Engineer: The target is transcription elongation factor GreA.

Target sequence: MSQSVPMTEEGYRSLQDELKHLIRVERPKVVQDIAEARSHGDLSENAEYDAAKNRQGFIEGRIKELNDKIARAEVIKPGDVVTDKIVFGASVTLFDVDTDSEVTYKIVGEDEADLKHGKISVTSPVGRALIGHRLDDEVRIKVPSGLKIYEVVNIAYM

Starting minibinder: NKALERYLSRMIRYGLNAIVQARKQSPKSAELVEELLRKYLKEFVEAAEEAAKKGDDEEIKRHQKKYMRKFIEDAIELLEEQRRLQ

Backbone model:
């Protein structure tokens, strides 16, 4: 039995959009490519057929994965109450006292984590350390590179 | 004074997002939260004026924390009252 996982509304919508695209666009296209490859019947078509079948496998596997993630999702909407606490779904701007620079993280579910876009899991060391803190708090976080000291300089909810 | 600008900017950033959240409740709620933000921004700057002249960054921070807390507490109460009127 799959365990339910927290997810932002944005993350949930993104998964649904990808699922719709795969079902409406990619799946029919690859089915057509397979049918076309079979109708030719030469060596070049065998390679074309094999590639199309591999892509079909990827598409069907992704569809199954997305259906499972959507079914397990517990969508958490931020309240409409103004708050000075960092909770799930917060975009937190931190000042790094060592580098004299700012960094912004959005605290999201495990399935939504994407460091390239500043999305960190609520279960990550940084995410766990931030939850419950308030604006202007100093937060000390143990990371692989040592001890990081941050100051919370903004908290925003979308 | 750089500290005054920094803490004022933080209060503004937070306040603008609070207005966006209030607007999800109603346009009136956003209007009231904006008015509240303007009030406490003015009071913060006025209260921090002497500390800014002296370069007393810790005193400026204490003023910002005081007025930010007032803003948040009053905004919460205001939004709860507006929700009851719906």
């Amino acid at each position: 039995m799959s365990q339910s996982v927290p997810m932002t509304e944005e993350g949930y919508r993104s998964l649904q959009d990808e699922l719709k695209h795969l079902i409406r666009v990619e799946r029919p296209k690859v089915v057509q490519d397979i049918a076309e490859a079979r109708s030719h019947g030469d060596l070049s078509e065998n390679a074309e057929y094999d590639a199309a079948k591999n892509r079909q496998g990827f598409i069907e596997g992704r569809i199954k994965e997305l259906n499972d993630k959507i079914a397990r999702a517990e969508v958490i909407k931020p309240g409409d109450v103004v708050t000075d606490k960092i909770v799930f779904g917060a975009s937190v701007t931190l000042f790094d006292v060592d580098t004299d620079s700012e960094v912004t993280y959005k605290i999201v579910g495990e399935d939504e984590a994407d460091l390239k876009h500043g999305k960190i899991s609520v279960t990550s060391p940084v995410g766990r350390a931030l939850i419950g803190h308030r604006l202007d708090d100093e937060v000390r976080i143990k990371v692989p590179s040592g001890l990081k000291i941050y100051e919370v300089v903004n908290i925003a909810y979308m | 004074n750089k500290a005054l600008e920094r803490y004022l900017s933080r209060m503004i950033r937070y306040g603008l997002n609070a207005i966006v959240q209030a607007r999800k409740q109603s346009p009136k709620s956003a209007e009231l939260v904006e008015e509240l933000l303007r009030k406490y921004l003015k009071e913060f700057v006025e209260a921090a004026e002497e500390a800014a002249k002296k370069g007393d960054d810790e005193e400026i921070k204490r003023h910002q924390k005081k007025y930010m807390r007032k803003f948040i507490e009053d905004a919460i109460e205001l939004l709860e009252e507006q929700r009851r009127l719906q």

Analyst: Every structure and binding effect discussed here is predicted, not measured.

Engineer: In what direction, if any, would Q64L/I76V move binding?

Analyst: Downward, by prediction. On the binder's third helix, Gln64 starts out grazing target Asp136, and Ile76 rests against target Val82. The mutant has no reliable pose, and neither edit can be blamed alone. The starting design remains the incumbent.

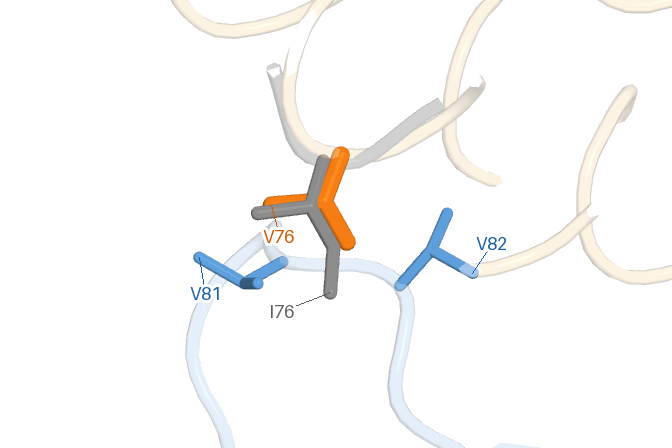
I76V near target Val81 and Val82, with the old side chain gray, the new one orange and target residues blue. Here and below, any dashes link polar atoms that lie close in one sampled model; a bond that most other predictions lack is treated as absent in the text.

Engineer: Would I76F hurt how this binder sticks?

Analyst: Yes, it's predicted to hurt. A rigid ring may fit poorly where isoleucine meets target Val82, though there is no dependable pose to confirm that.

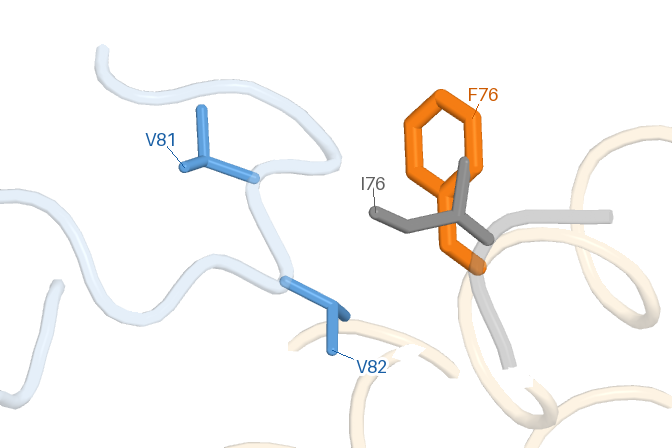
I76F beside target Val81 and Val82.

Engineer: True or false: compared with the incumbent, Y14V changes binding very little.

Analyst: False; predicted binding deteriorates. Tyr14, on the binder's first helix, lies against target Val82 and Leu135 and hydrogen-bonds to the backbone of Thr83. The mutant's placement is uncertain, but valine lacks both the reach and the polar tip, which may explain the loss.

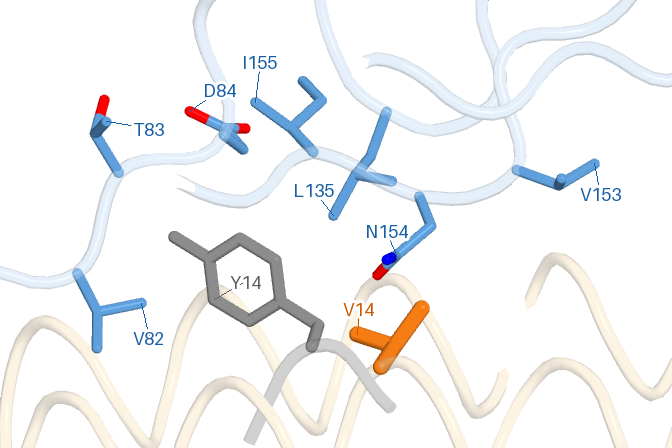
Y14V among target Val82, Thr83, Leu135 and Asn154.

Engineer: Good or bad for binding: R10F/R13F?

Analyst: Bad, the prediction says. On the first helix, Arg10 forms salt bridges with target Asp136 and Glu151, and Arg13 with target Glu102. Phenylalanine cannot pair with these acids, a plausible cost, though the mutant has no trustworthy pose and the edits aren't separated.

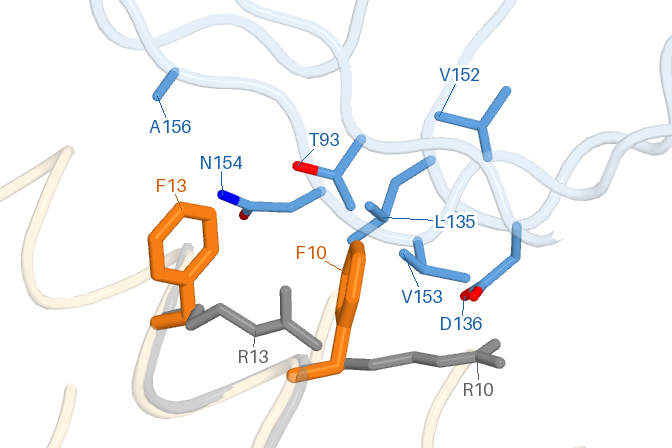
R10F/R13F laid onto the earlier design's pose, near target Asp136, Val153 and Asn154.

Engineer: Which better describes the I72Q mutant: a stronger binder than the incumbent, or a weaker one?

Analyst: A weaker one, as modelled. Ile72, on the third helix, leans on target Asp84. A flexible polar amide may pack less well there, but its contacts can't be assigned confidently.

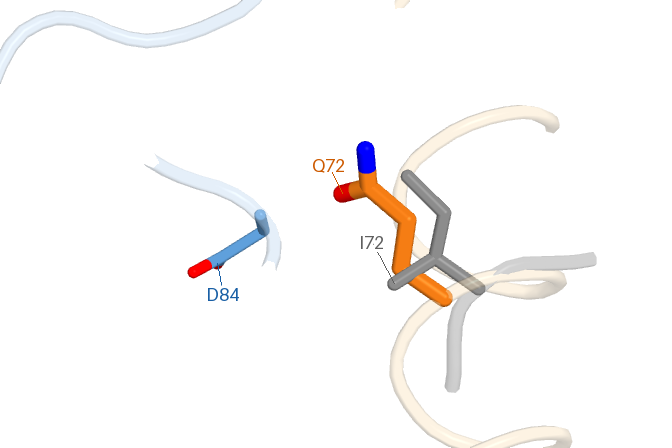
I72Q next to target Asp84.

Engineer: Which way, if any, would Y7R/I76Q move binding?

Analyst: Upward, by prediction, so this becomes the incumbent. On the first helix, Tyr7 has no lasting contact, whereas Arg7 forms salt bridges with target Asp136 and Glu151. Binder position 76 trades packing against target Val82 for a hydrogen bond to its backbone. Either edit could be responsible. There are apparent costs too: binder Tyr14 loses contacts with target Val82 and Asn154, binder Asn17 leaves target Ala156, and binder Arg69 nears the like-charged target Arg134.

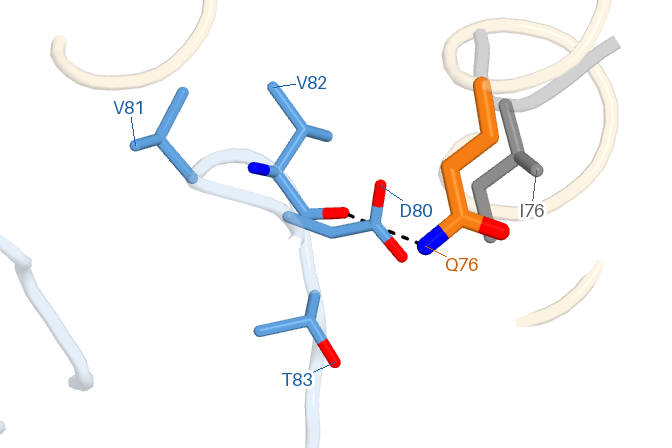
I76Q alongside target Asp80, Val81, Val82 and Thr83.

Engineer: With both edits carried forward, would R13H/R69I hurt?

Analyst: Yes, it's predicted to hurt badly. Isoleucine would relieve the repulsion from target Arg134, but the edits remove two salt bridges, binder Arg13 to target Glu102 and binder Arg69 to target Asp84. Without a credible pose, the cause stays unsettled.

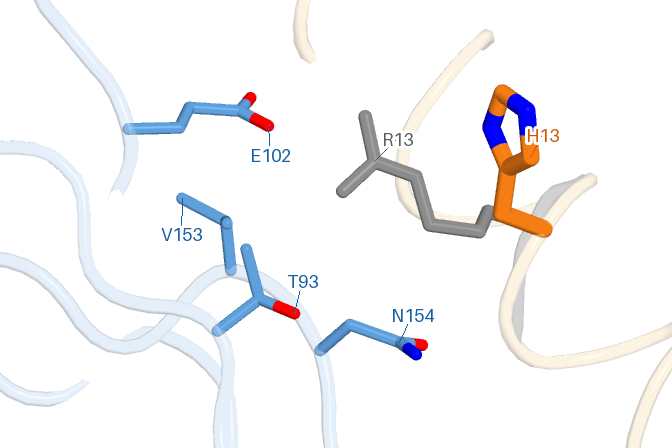
R13H laid onto the earlier design's pose, near target Glu102 and Asn154.

Engineer: True or false: A18N changes binding very little.

Analyst: False; computed binding deteriorates. Either residue at this first-helix position touches target Val82, and binder Asn17 even gains a hydrogen bond to target Asn154. The contacts don't explain the drop; perhaps an amide is poorly suited to lying against valine.

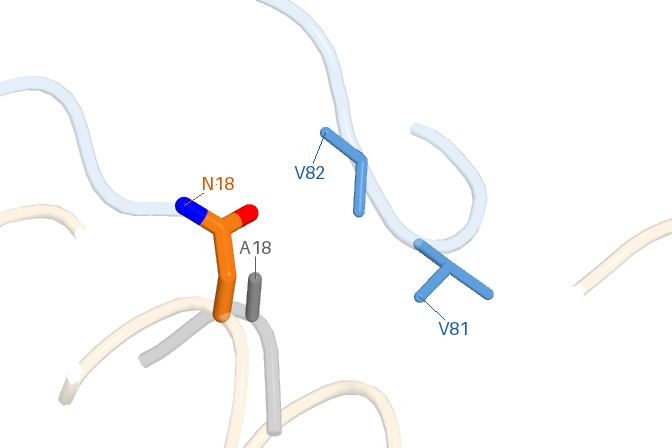
A18N facing target Val81 and Val82.

Engineer: Good or bad for binding: Q21I?

Analyst: Neither, as predicted, so the incumbent stays. Gln21, on the first helix, touches target Val81; isoleucine also reaches Asp80 and Val82. Binder Lys24 gains a salt bridge to target Asp80 while binder Arg7 loses its bridge to target Asp136, among other shifts that may cancel out.

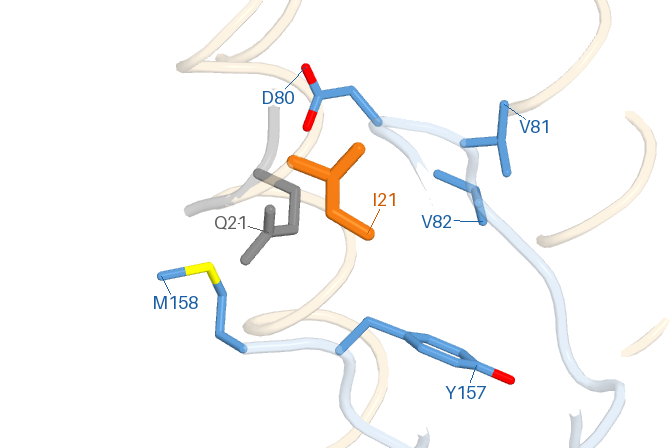
Q21I near target Asp80, Val81, Val82 and Tyr157.

Engineer: Is the I72H mutant a stronger binder than the incumbent, or a weaker one?

Analyst: A far weaker one, by prediction, with no reliable pose. Binder Ile72 now nestles against target Val82, Thr83 and Asp84. Since glutamine also fares poorly, this stretch seems to prefer an aliphatic partner here.

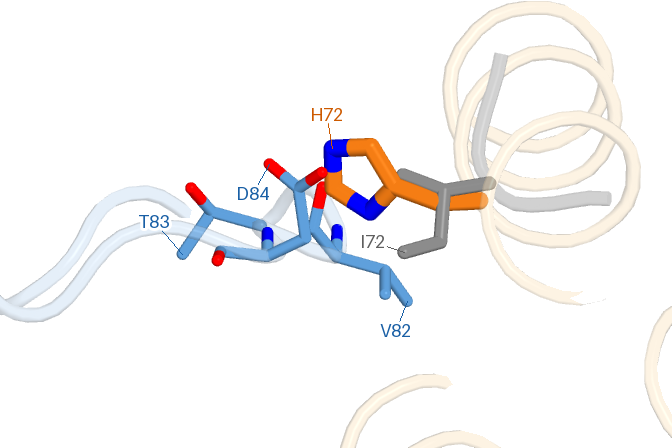
I72H against target Val82, Thr83 and Asp84.

Engineer: In what direction, if any, would Q21Y move binding?

Analyst: No direction; predicted binding stays about level, and we keep glutamine. Tyrosine retains the contact with target Val81 and adds Val82, which binder Leu79 also meets. Binder Arg7 again loses target Asp136, possibly offsetting the extra packing.

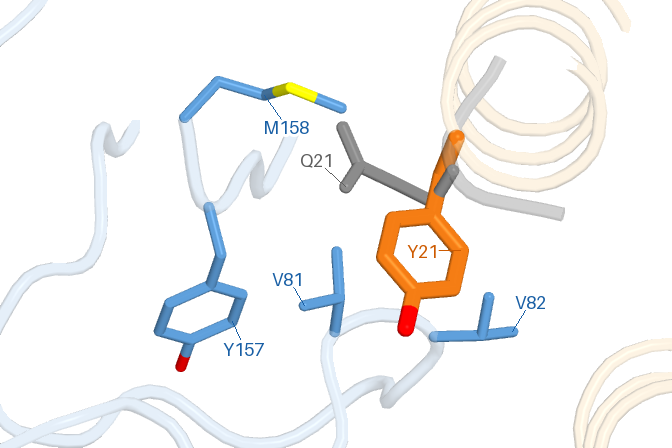
Q21Y near target Val81, Val82 and Tyr157.

Engineer: Would R13T hurt how the binder sticks?

Analyst: No, no real effect is expected, and it isn't adopted. Threonine gives up the salt bridge to target Glu102 and only brushes Asn154, while binder Lys65 loses its bridge to target Asp137. The Glu102 pairing thus looks dispensable.

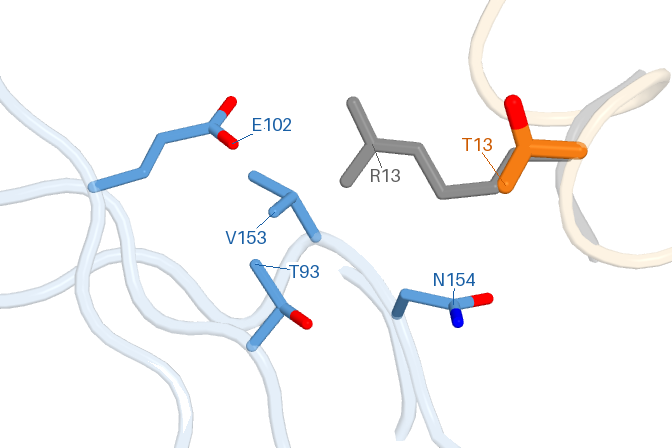
R13T beside target Glu102 and Asn154.

Engineer: True or false: Q64Y changes binding very little.

Analyst: False; predicted binding improves, making this the incumbent. Binder Gln64 hydrogen-bonds to target Asp136, whereas Tyr64 packs against it. A broad ring may offer more than an exposed hydrogen bond, for which water competes.

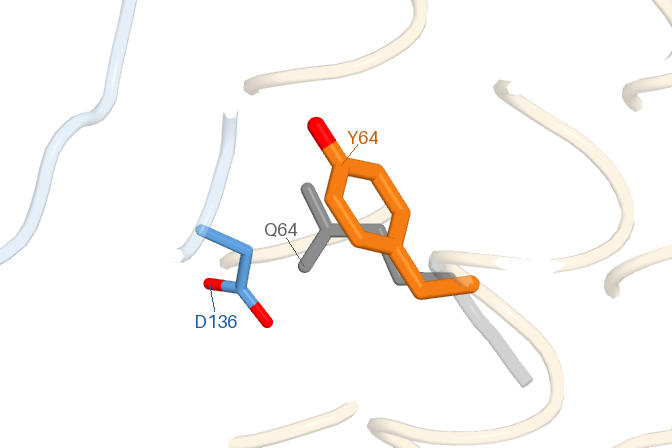
Q64Y next to target Asp136.

Engineer: Good or bad for binding: K24Y/K65E?

Analyst: Very bad, as computed. Binder Lys24 only skims target Met158, but Lys65, on the third helix, lies against target Asp136 and forms a salt bridge with Asp137. Neither replacement holds a contact. Putting a negative charge by those acids is the likelier culprit, though no mutant isolates it.

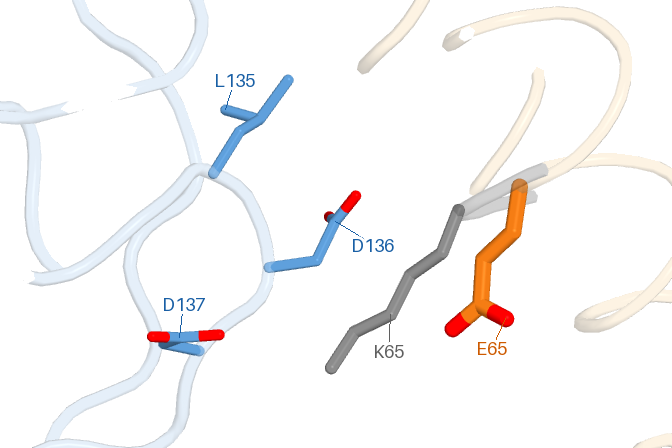
K65E near target Leu135, Asp136 and Asp137.

Engineer: Which better describes R13M: stronger than the incumbent, or weaker?

Analyst: Weaker, by prediction. Methionine loses arginine's contacts with target Glu102 and Asn154 and makes no stable ones. Threonine is tolerated without the salt bridge, so that loss alone doesn't explain this result.

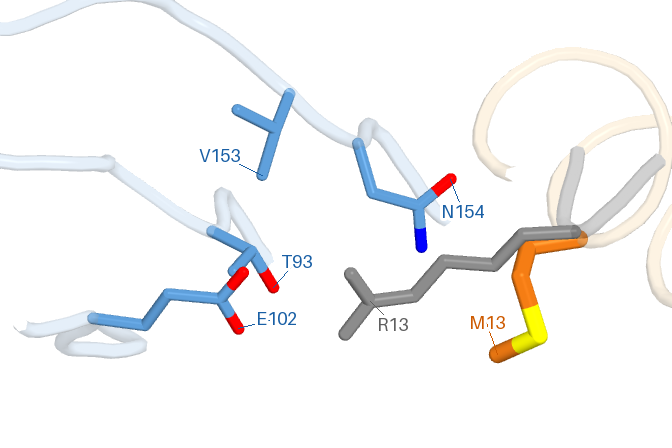
R13M near target Glu102, Val153 and Asn154.

Engineer: Which way, if any, would Q21F/Q76I move binding?

Analyst: Sharply downward, as modelled, with no dependable pose. Binder Gln21 touches target Val81, and binder Gln76 hydrogen-bonds to the backbone of target Val82, which isoleucine's side chain cannot do. Since position 21 tolerates tyrosine, suspicion falls on Q76I, but the edits come together.

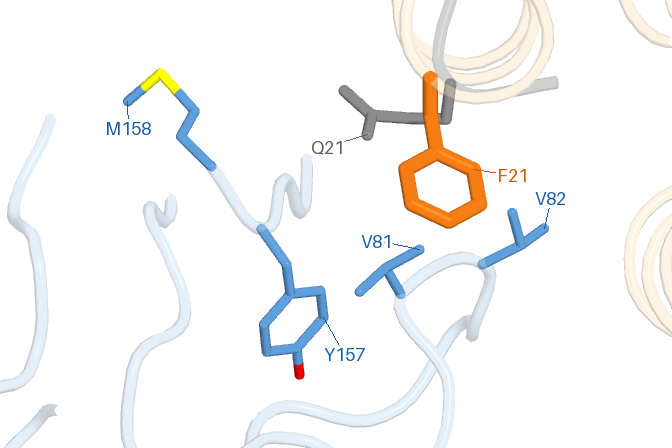
Q21F beside target Val81, Val82 and Tyr157.

Engineer: Would R7L hurt binding?

Analyst: Yes, it's predicted to hurt. Leucine forfeits the salt bridges to target Asp136 and Glu151 and finds no steady partner. Binder Lys61 picks up target Glu151 and binder Met68 meets target Leu135, but binder Lys65 loses target Asp137. This suggests Arg7's charge matters in its own right.

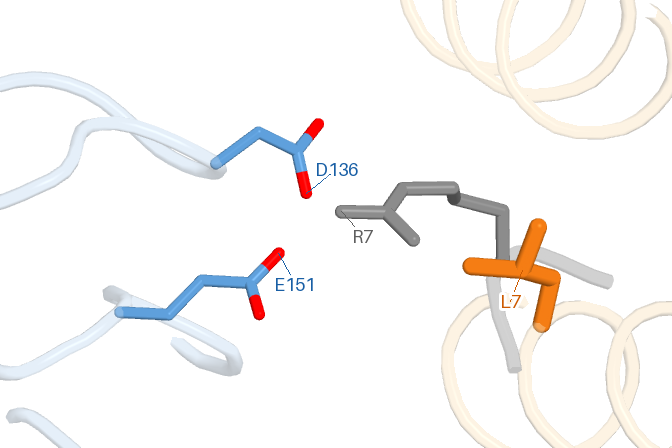
R7L facing target Asp136 and Glu151.

Engineer: True or false: Y14Q changes binding very little.

Analyst: False; computed binding improves, and the edit is kept. Glutamine stays against target Leu135, lets go of Val82, and hydrogen-bonds to the backbone of Ile155 instead of Thr83. Binder Asn17, Gln21 and Met68 gain contacts with target Asn154, Val82 and Leu135 respectively, while binder Ile72 leaves target Asp84. Unlike valine, glutamine can bond to the backbone, and being slimmer than tyrosine, it may let its neighbors settle closer.

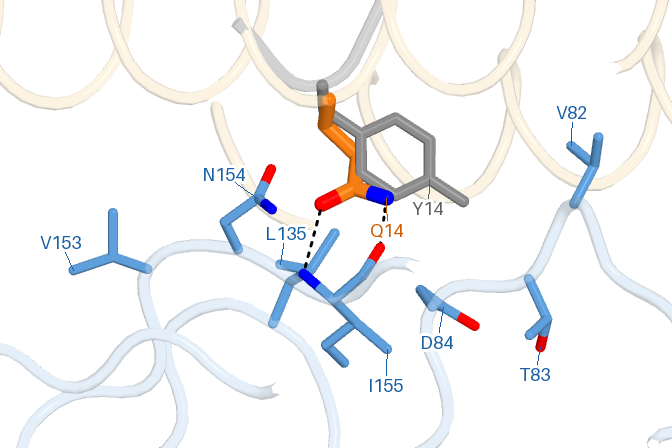
Y14Q among target Val82, Thr83, Leu135 and Ile155.

Engineer: Which design is best overall?

Analyst: The one carrying Y7R/Y14Q/Q64Y/I76Q. It is predicted to bind far better than the start, with a confidently modelled interface.

Final sequence: NKALERRLSRMIRQGLNAIVQARKQSPKSAELVEELLRKYLKEFVEAAEEAAKKGDDEEIKRHYKKYMRKFIEDAQELLEEQRRLQ

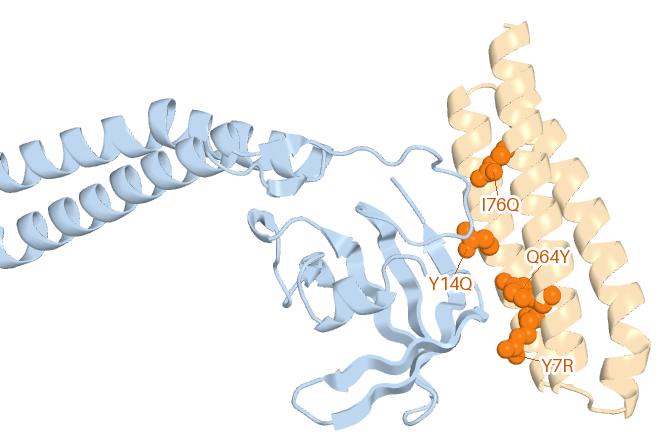
The whole final complex, with the target pale blue, the binder pale orange and side chains that differ from the start as orange spheres.

Engineer: What does this target want from a binder?

Analyst: The predictions favor positive charge facing its acidic patch: binder Arg7 and Arg10 at target Asp136 and Glu151, and binder Lys65 at target Asp137, with a tyrosine at binder position 64 against Asp136. They also favor glutamines at binder positions 14 and 76 that reach the target's backbone, and nonpolar packing from binder Ala18 and Ile72 on target Val82 and from binder Met68 on target Leu135.

Binder position 21 accepts isoleucine or tyrosine without predicted gain, and 13 accepts threonine but not methionine. The predictions argue against leucine at 7, valine at 14, asparagine at 18, polar residues at 72, phenylalanine at 76 and, less certainly, an acid at 65.